How can a small protein cover a row of nonpolar side chains on a β-sheet while also accommodating the polar and charged groups around them? That is the problem posed by this site on holo-[acyl-carrier-protein] synthase from Clostridium. The binder is an 82-residue minibinder that meets the site with its first strand and two helices. All structures and binding effects described here are inferred by computation, and none has been measured.

Target sequence: MINFTNEIEYKNKIYLGIDTETVSRIQKLNNDLGEHFLRYIYTNKELEIYKENKTSIGYLACIFSMKESISKLLGTGIVGIKWTHISIEYDKNKSETINLYQSGLNRFKDIGGKKIYSSFSFFGEEVITIAISE

Starting binder: MVIEISIGNLRVVLGDRGVLREDPKTPEEKKIVKEFIEELRKIVEAFAKALEKGINDPEVKKFIKELVRLVRETKRKLREVQ

The two are predicted to dock like this:
């Protein structure tokens, strides 16, 4: 076990979540559970974009991982927050938009959150997502 | 400051009390995790200082890209020794 202490003082609180995921794992979940998996994790809007645009499983994996990163940023993990209370919209020419609803929004307010910055990157079949709040 | 990170099977939690939970088993894995935590701290410290001075969107994206690179490299190193 490695232990250390964070002794850095900041004028503003910073919350950070990082997650990695593989496209193949998301593909397997989708194959095994189908619509149940999709409805549990993704909002109707996210699924509409997936189905209408014939986007890849990579899109689903990115959203899945980003919701994990945001739940870590909120300090709860996914317990007490529904996956669909986090909505992610990717724009072709700009950064993603993150919307929080209900318990997700309440948690963000509880931590004093002001703005969420996020990014993702693919490396082969892996996606890495990061969410930072000030 | 609260940070929670998952990289593969590795789970790292950093908080006000400095509690870390992780699963490295070998000296090689422990060294890689220690290096990761040291680099992560440096990037977060630089980001925090930039926030105090006023930061713009391109600067935020730069710090995020550094974090992404660090996570990717750490995962690669862990896979090489496992």
């Amino acid at each position: 076990m490695i232990n250390f202490t964070n002794e850095i003082e900041y004028k503003n609180k910073i919350y950070l979540g990082i997650d990695t995921e593989t496209v193949s794992r998301i593909q397997k979940l989708n194959n095994d559970l189908g619509e149940h998996f999709l409805r549990y994790i993704y909002t109707n809007k996210e699924l509409e974009i997936y189905k209408e645009n014939k986007t890849s499983i990579g899109y689903l994996a990115c959203i899945f991982s980003m919701k994990e990163s945001i739940s870590k940023l909120l300090g709860t993990g996914i317990v007490g927050i529904k996956w669909t209370h986090i909505s992610i919209e990717y724009d072709k020419n700009k950064s993603e938009t993150i919307n929080l609803y209900q318990s997700g929004l309440n948690r963000f307010k509880d931590i004093g959150g002001k703005k969420i910055y996020s990014s993702f990157s693919f490396f082969g079949e892996e996606v890495i997502t990061i969410a930072i709040s000030e | 400051m609260v940070i929670e990170i998952s990289i593969g099977n590795l789970r790292v939690v950093l908080g006000d009390r400095g509690v870390l939970r992780e699963d490295p088993k070998t000296p090689e894995e422990k060294k890689i995790v220690k290096e990761f935590i040291e680099e992560l701290r440096k990037i977060v410290e630089a980001f925090a200082k930039a926030l105090e001075k006023g930061i713009n969107d391109p600067e935020v994206k730069k710090f995020i890209k550094e974090l992404v690179r660090l996570v990717r490299e750490t995962k690669r190193k862990l896979r090489e020794v496992q």

Each step mutates the reference, meaning the best design so far, and is compared with it. Mutations always refer to the binder.

Step 1. What does V2E+I64A+V71I do to the starting design?

Prediction: Binding is computed to be reduced, and the mutations are dropped. In the reference, I64 on helix 2 lies against target Y117, S118, S119, I130 and I132, while binder V71 meets target I18 and I128. Binder V2 only grazes the target. The variant cannot be placed reliably. Alanine may leave a hollow at position 64, but the three effects cannot be separated.

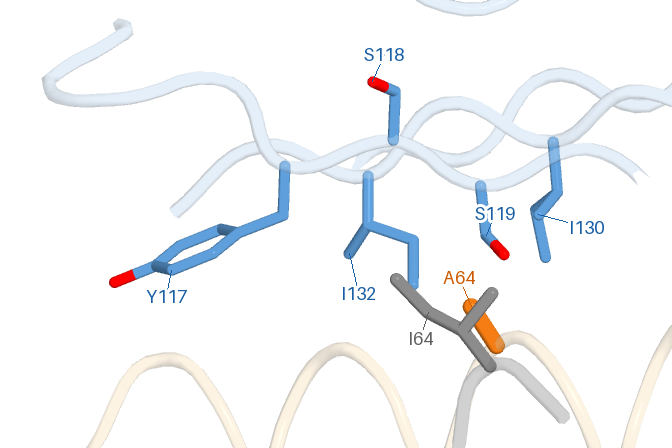
I64A is shown with the old side chain in gray, the new one in orange, and target Y117, S118, S119, I130 and I132 in blue. Dashes in these pictures mark polar contacts in a single prediction; the text counts only contacts that most of the models share.

Step 2. How does D57Q, on helix 2, fare?

Prediction: Computed binding is essentially unchanged, so the reference stays. Neutral glutamine gives up the aspartate's salt bridge to target K115 and finds no lasting partner. The binder also shifts, taking its I64 off target I132. The salt bridge appears dispensable.

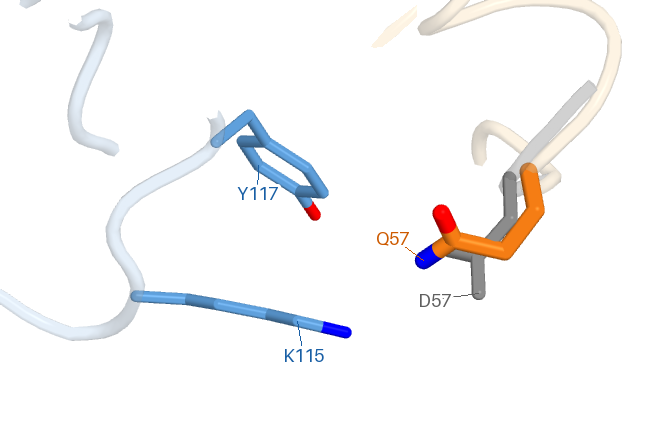
D57Q is shown with target K115 and Y117.

Step 3. What follows from A48M+L67M, a methionine on each helix?

Prediction: The pair is computed to be unfavorable and is set aside. Binder A48 originally rests on target Y10, and binder L67 on target I130. Methionine is also nonpolar, but its longer chain may fit poorly at either site. With no dependable model of the new complex, this remains a guess.

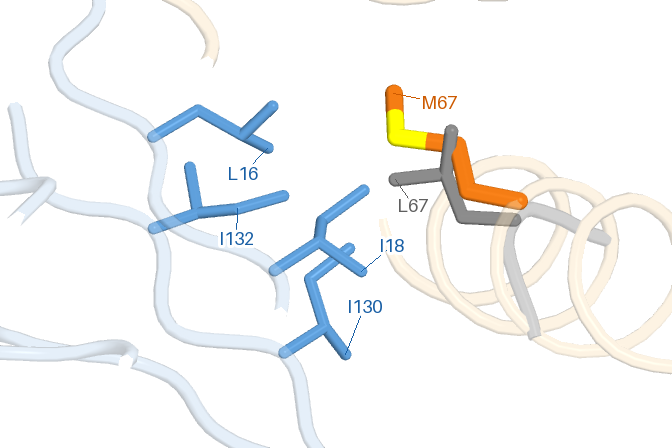
L67M appears beside target L16, I18, I130 and I132.

Step 4. What is the effect of I37L+K75D?

Prediction: Predicted binding is reduced, and the reference stands. Binder I37, on helix 1, touches target F4. Binder K75, on helix 2, hydrogen-bonds to target T20 and forms a salt bridge with target E126. Aspartate would plausibly repel that glutamate, although the variant's placement is uncertain and I37L may contribute.

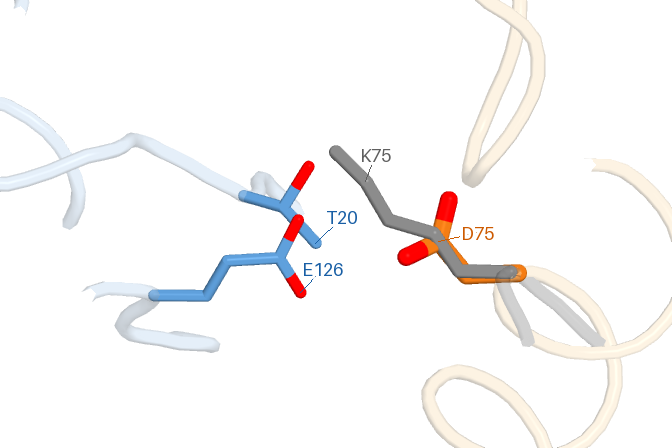
K75D is shown near target T20 and E126, with the variant overlaid on the reference pose.

Step 5. How does I5L+L67K+R72K compare with the reference?

Prediction: This set is computed to be unfavorable and is not kept. The original side chains all lie on nonpolar surface: binder I5 on target I18, binder L67 on target I130, and binder R72 on target F123 and I128. No clear binding mode emerges afterward. Burying a charge at position 67 is a possible cost, though it is not tested alone.

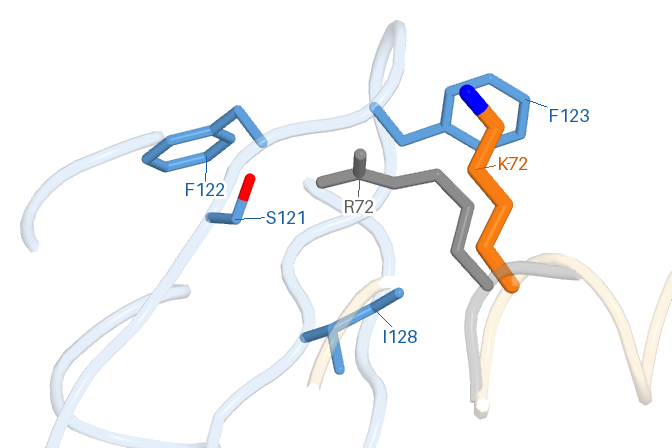
R72K is drawn with target S121, F122, F123 and I128.

Step 6. What happens with S6I+K75G?

Prediction: Modelled binding is reduced, so neither mutation is retained. Isoleucine lacks the hydroxyl of binder S6, a strand residue that hydrogen-bonds to target K72. Glycine removes the side chain that reaches target T20 and E126, and it can also loosen a helix. Either could matter, and the variant's position is too uncertain to tell.

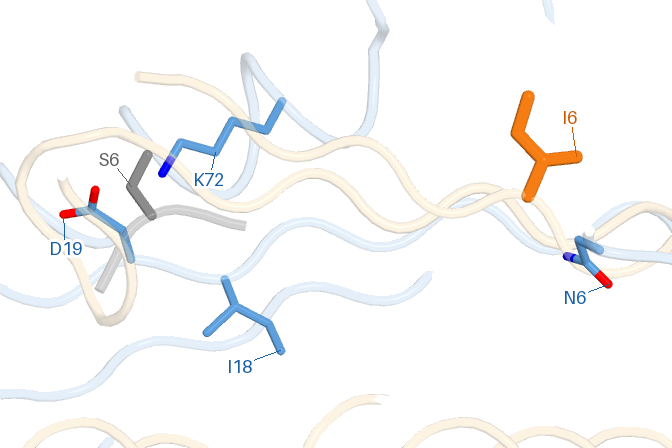
S6I, superimposed on the reference pose, is shown with target N6, I18, D19 and K72.

Step 7. What does I5A, in the first strand, do?

Prediction: Predicted binding is improved, and this variant becomes the reference. Alanine still touches target I18, as isoleucine does, but the binder shifts. Its V2 gains a backbone hydrogen bond with target I14, while its V68 leaves target I128. A smaller side chain may let the strand settle more closely along the edge of the target's sheet.

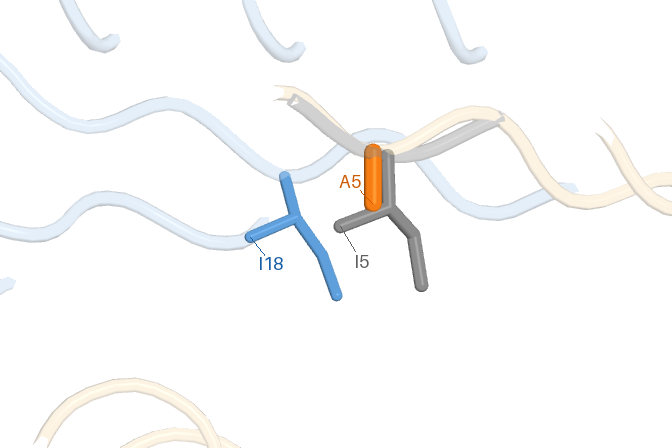
I5A is shown next to target I18.

Step 8. How does R79K, on helix 2, affect the design?

Prediction: Computed binding stays about the same, and R79 remains. The arginine forms a salt bridge with target E126, which the shorter lysine scarcely reaches. Binder K75 also pairs with that glutamate, so the bridge from position 79 may add little.

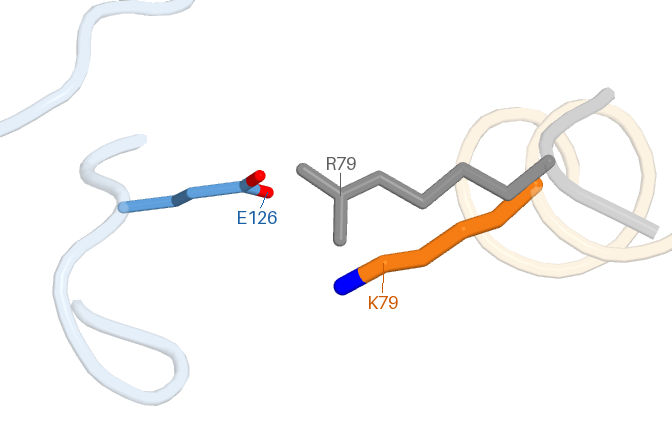
R79K is drawn with target E126.

Step 9. What comes of V71W, also on helix 2?

Prediction: The mutation is computed to be strongly unfavorable and is discarded. Valine fits against target I18 and I128, whereas the tryptophan variant has no trustworthy placement. Its large rings probably cannot fit between helix and sheet.

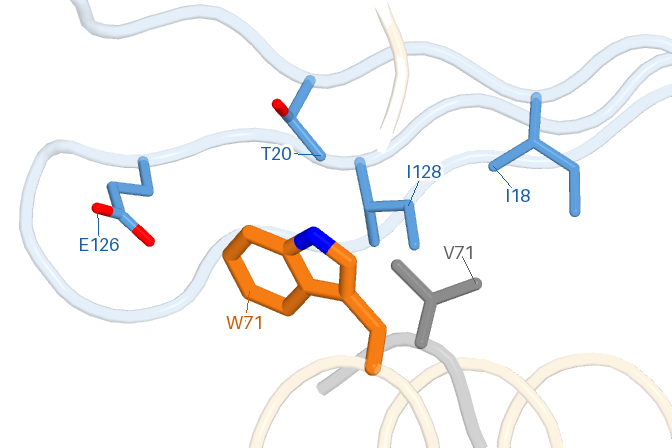
V71W appears with target I18, T20, E126 and I128.

Step 10. How does V2R, early in the first strand, fare?

Prediction: Predicted binding is greatly improved, giving a new reference. Both valine and arginine make backbone hydrogen bonds with target I14 and L16 and lie against target Y15, so the contacts do not explain the gain. Arginine can interact well with aromatic rings while keeping its charge near water, which might suit this position.

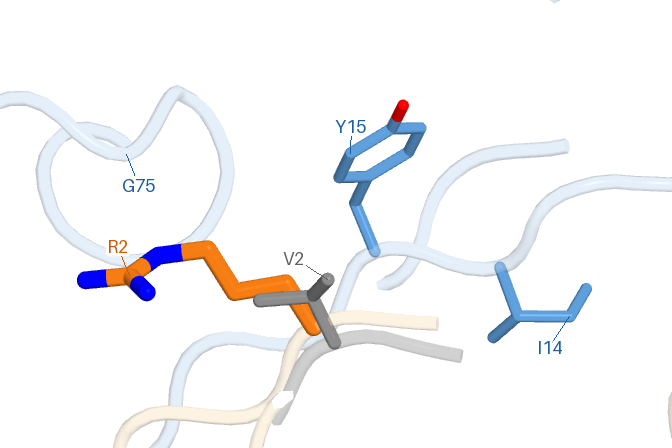
V2R is shown with target I14, Y15 and G75.

Step 11. What is the result of R2V+E4R+A48I?

Prediction: Modelled binding is sharply reduced, and the reference holds. Both strand positions keep their backbone pairing. Binder R4 touches target K72, as E4 does, and adds a hydrogen bond to its backbone and a contact with target G75. Binder I48 keeps target I14 but loses target Y10. Elsewhere, binder R72 gains a hydrogen bond to target S121, while binder V44 and L51 leave target I14 and E134, respectively. Undoing V2R probably accounts for part of the loss, and the added contacts do not make up for it.

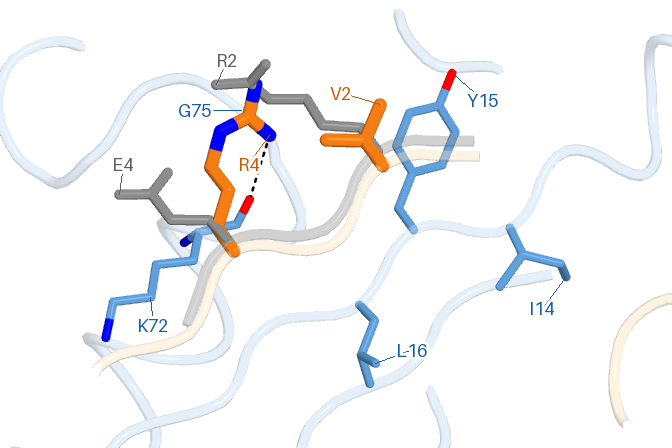
E4R and R2V are drawn with target I14, Y15, L16, K72 and G75.

Step 12. What does R2L do?

Prediction: Leucine is computed to be unfavorable, so arginine stays. The backbone bonds to target I14 and L16 persist, as does the contact with target Y15. The contacts again offer no explanation, but with both valine and leucine trailing arginine, nonpolar packing alone seems not to be what this position rewards.

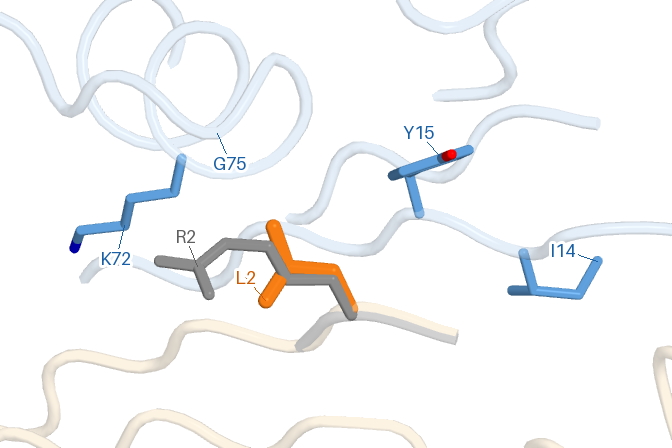
R2L appears beside target I14, Y15, K72 and G75.

Step 13. How does E4Y, further along the strand, compare?

Prediction: Predicted binding is reduced, and E4 is retained. Tyrosine preserves the backbone bonds to target I18 and L16 and still lies against target K72, while binder I64 picks up target S118. Losing a negative charge near the target's lysine may be the cost, although no salt bridge is modelled there.

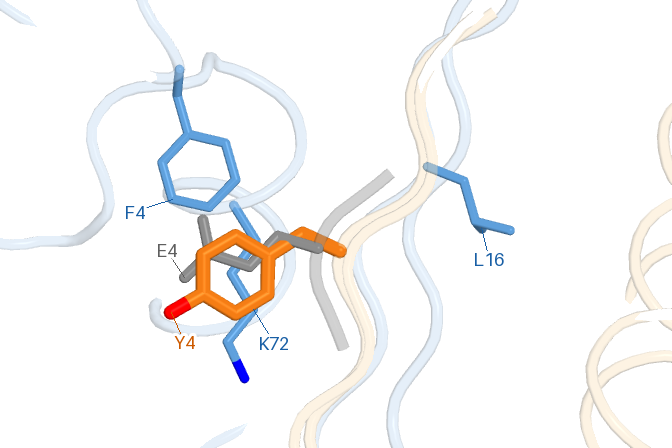
E4Y is shown with target F4, L16 and K72.

Step 14. What follows from E52Q+K75Y, one mutation on each helix?

Prediction: The pair is computed to be favorable and joins the reference. Binder Y75 trades the lysine's salt bridge with target E126 for a hydrogen bond, and its packing extends to target T20 and F123. Binder Q52 only brushes the target loop where E52 rests on Y10. The ring's broader coverage is a plausible benefit, but neither mutation is tested alone.

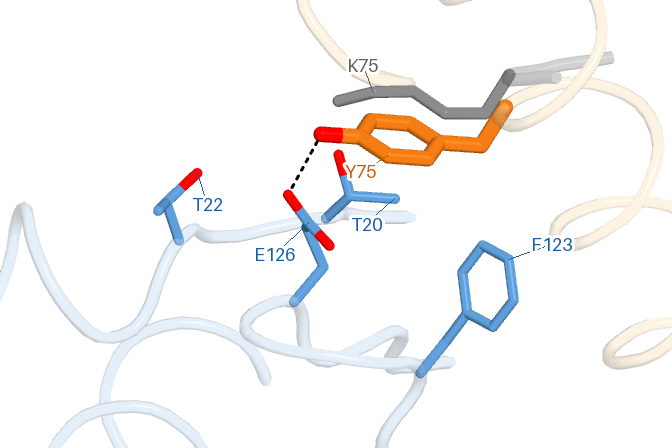
K75Y is drawn with target T20, T22, F123 and E126.

Step 15. What does R79K do in this background?

Prediction: Modelled binding is about level, so the reference keeps R79. Lysine loses the salt bridge to target E126 and makes no steady contact in its place. This bridge seems to matter little even without a positive charge at binder position 75.

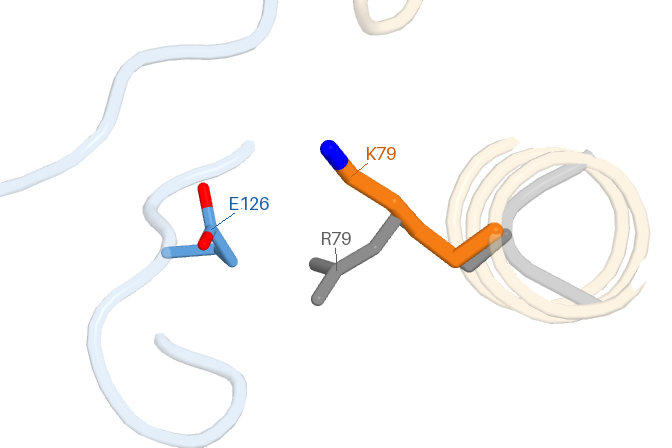
R79K is shown beside target E126.

Step 16. How does I64L+V71T+Y75R, all on helix 2, fare?

Prediction: Binding is computed to be improved, and all three are carried forward. Binder L64 stays on target Y117 but exchanges target I132 for S118 and S119. Binder T71, close to valine in size, keeps target I18 and I128. Binder R75 gives up the tyrosine's contacts with target T20 and F123 and restores the salt bridge to target E126. Binder V68 also leaves target I130. The helix may sit better overall, but no single mutation can take the credit.

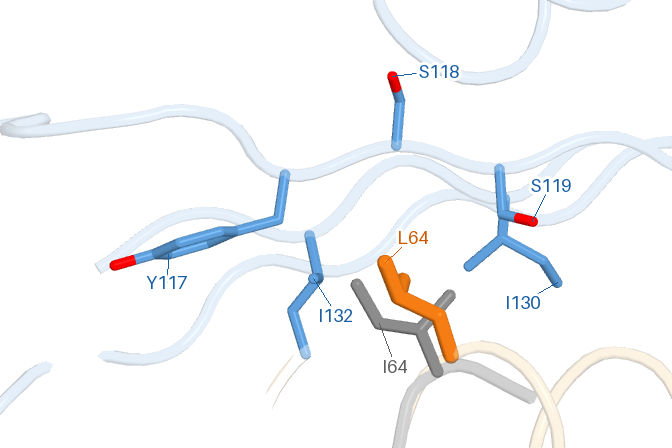
I64L appears with target Y117, S118, S119, I130 and I132.

The best design overall is V2R+I5A+E52Q+I64L+V71T+K75R, whose predicted binding is greatly improved over the start and whose interface is modelled with confidence.

Final binder: MRIEASIGNLRVVLGDRGVLREDPKTPEEKKIVKEFIEELRKIVEAFAKALQKGINDPEVKKFLKELVRLTRETRRKLREVQ

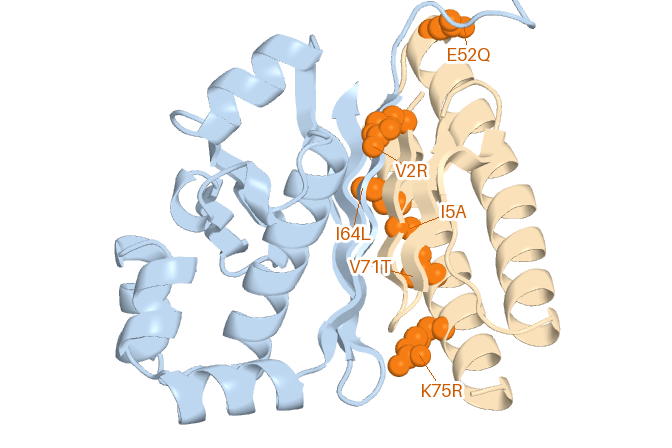
The whole final complex is shown with the target in pale blue, the binder in pale orange, and side chains that differ from the start as orange spheres.

The predictions favor a binder that extends the target's sheet, with binder positions 2, 4 and 6 pairing through the backbone with target I14, L16, I18 and T20. Single mutations give the clearest preferences along this strand: arginine over valine or leucine at 2, glutamate over tyrosine at 4, and alanine over isoleucine at 5.

The helices cover the sheet's face. In the favored design, nonpolar binder V44, F47 and A48 gather around target I14, binder V60 and L64 meet target Y117, and binder L67 covers target L16 and I130. A compact valine or threonine at binder position 71 suits target I18 and I128, while binder R72 lies across target F123 and I128. At binder position 75, the favored designs carry a long side chain able to donate a hydrogen bond or pair a charge with target E126. Salt bridges from binder positions 57 and 79 appear optional.

The clearest thing to avoid on the binder's helices is great bulk at position 71. More tentatively, because they occur only in combinations, the predictions also disfavor alanine at 64, lysine or methionine at 67, larger side chains at 48, and aspartate or glycine at 75.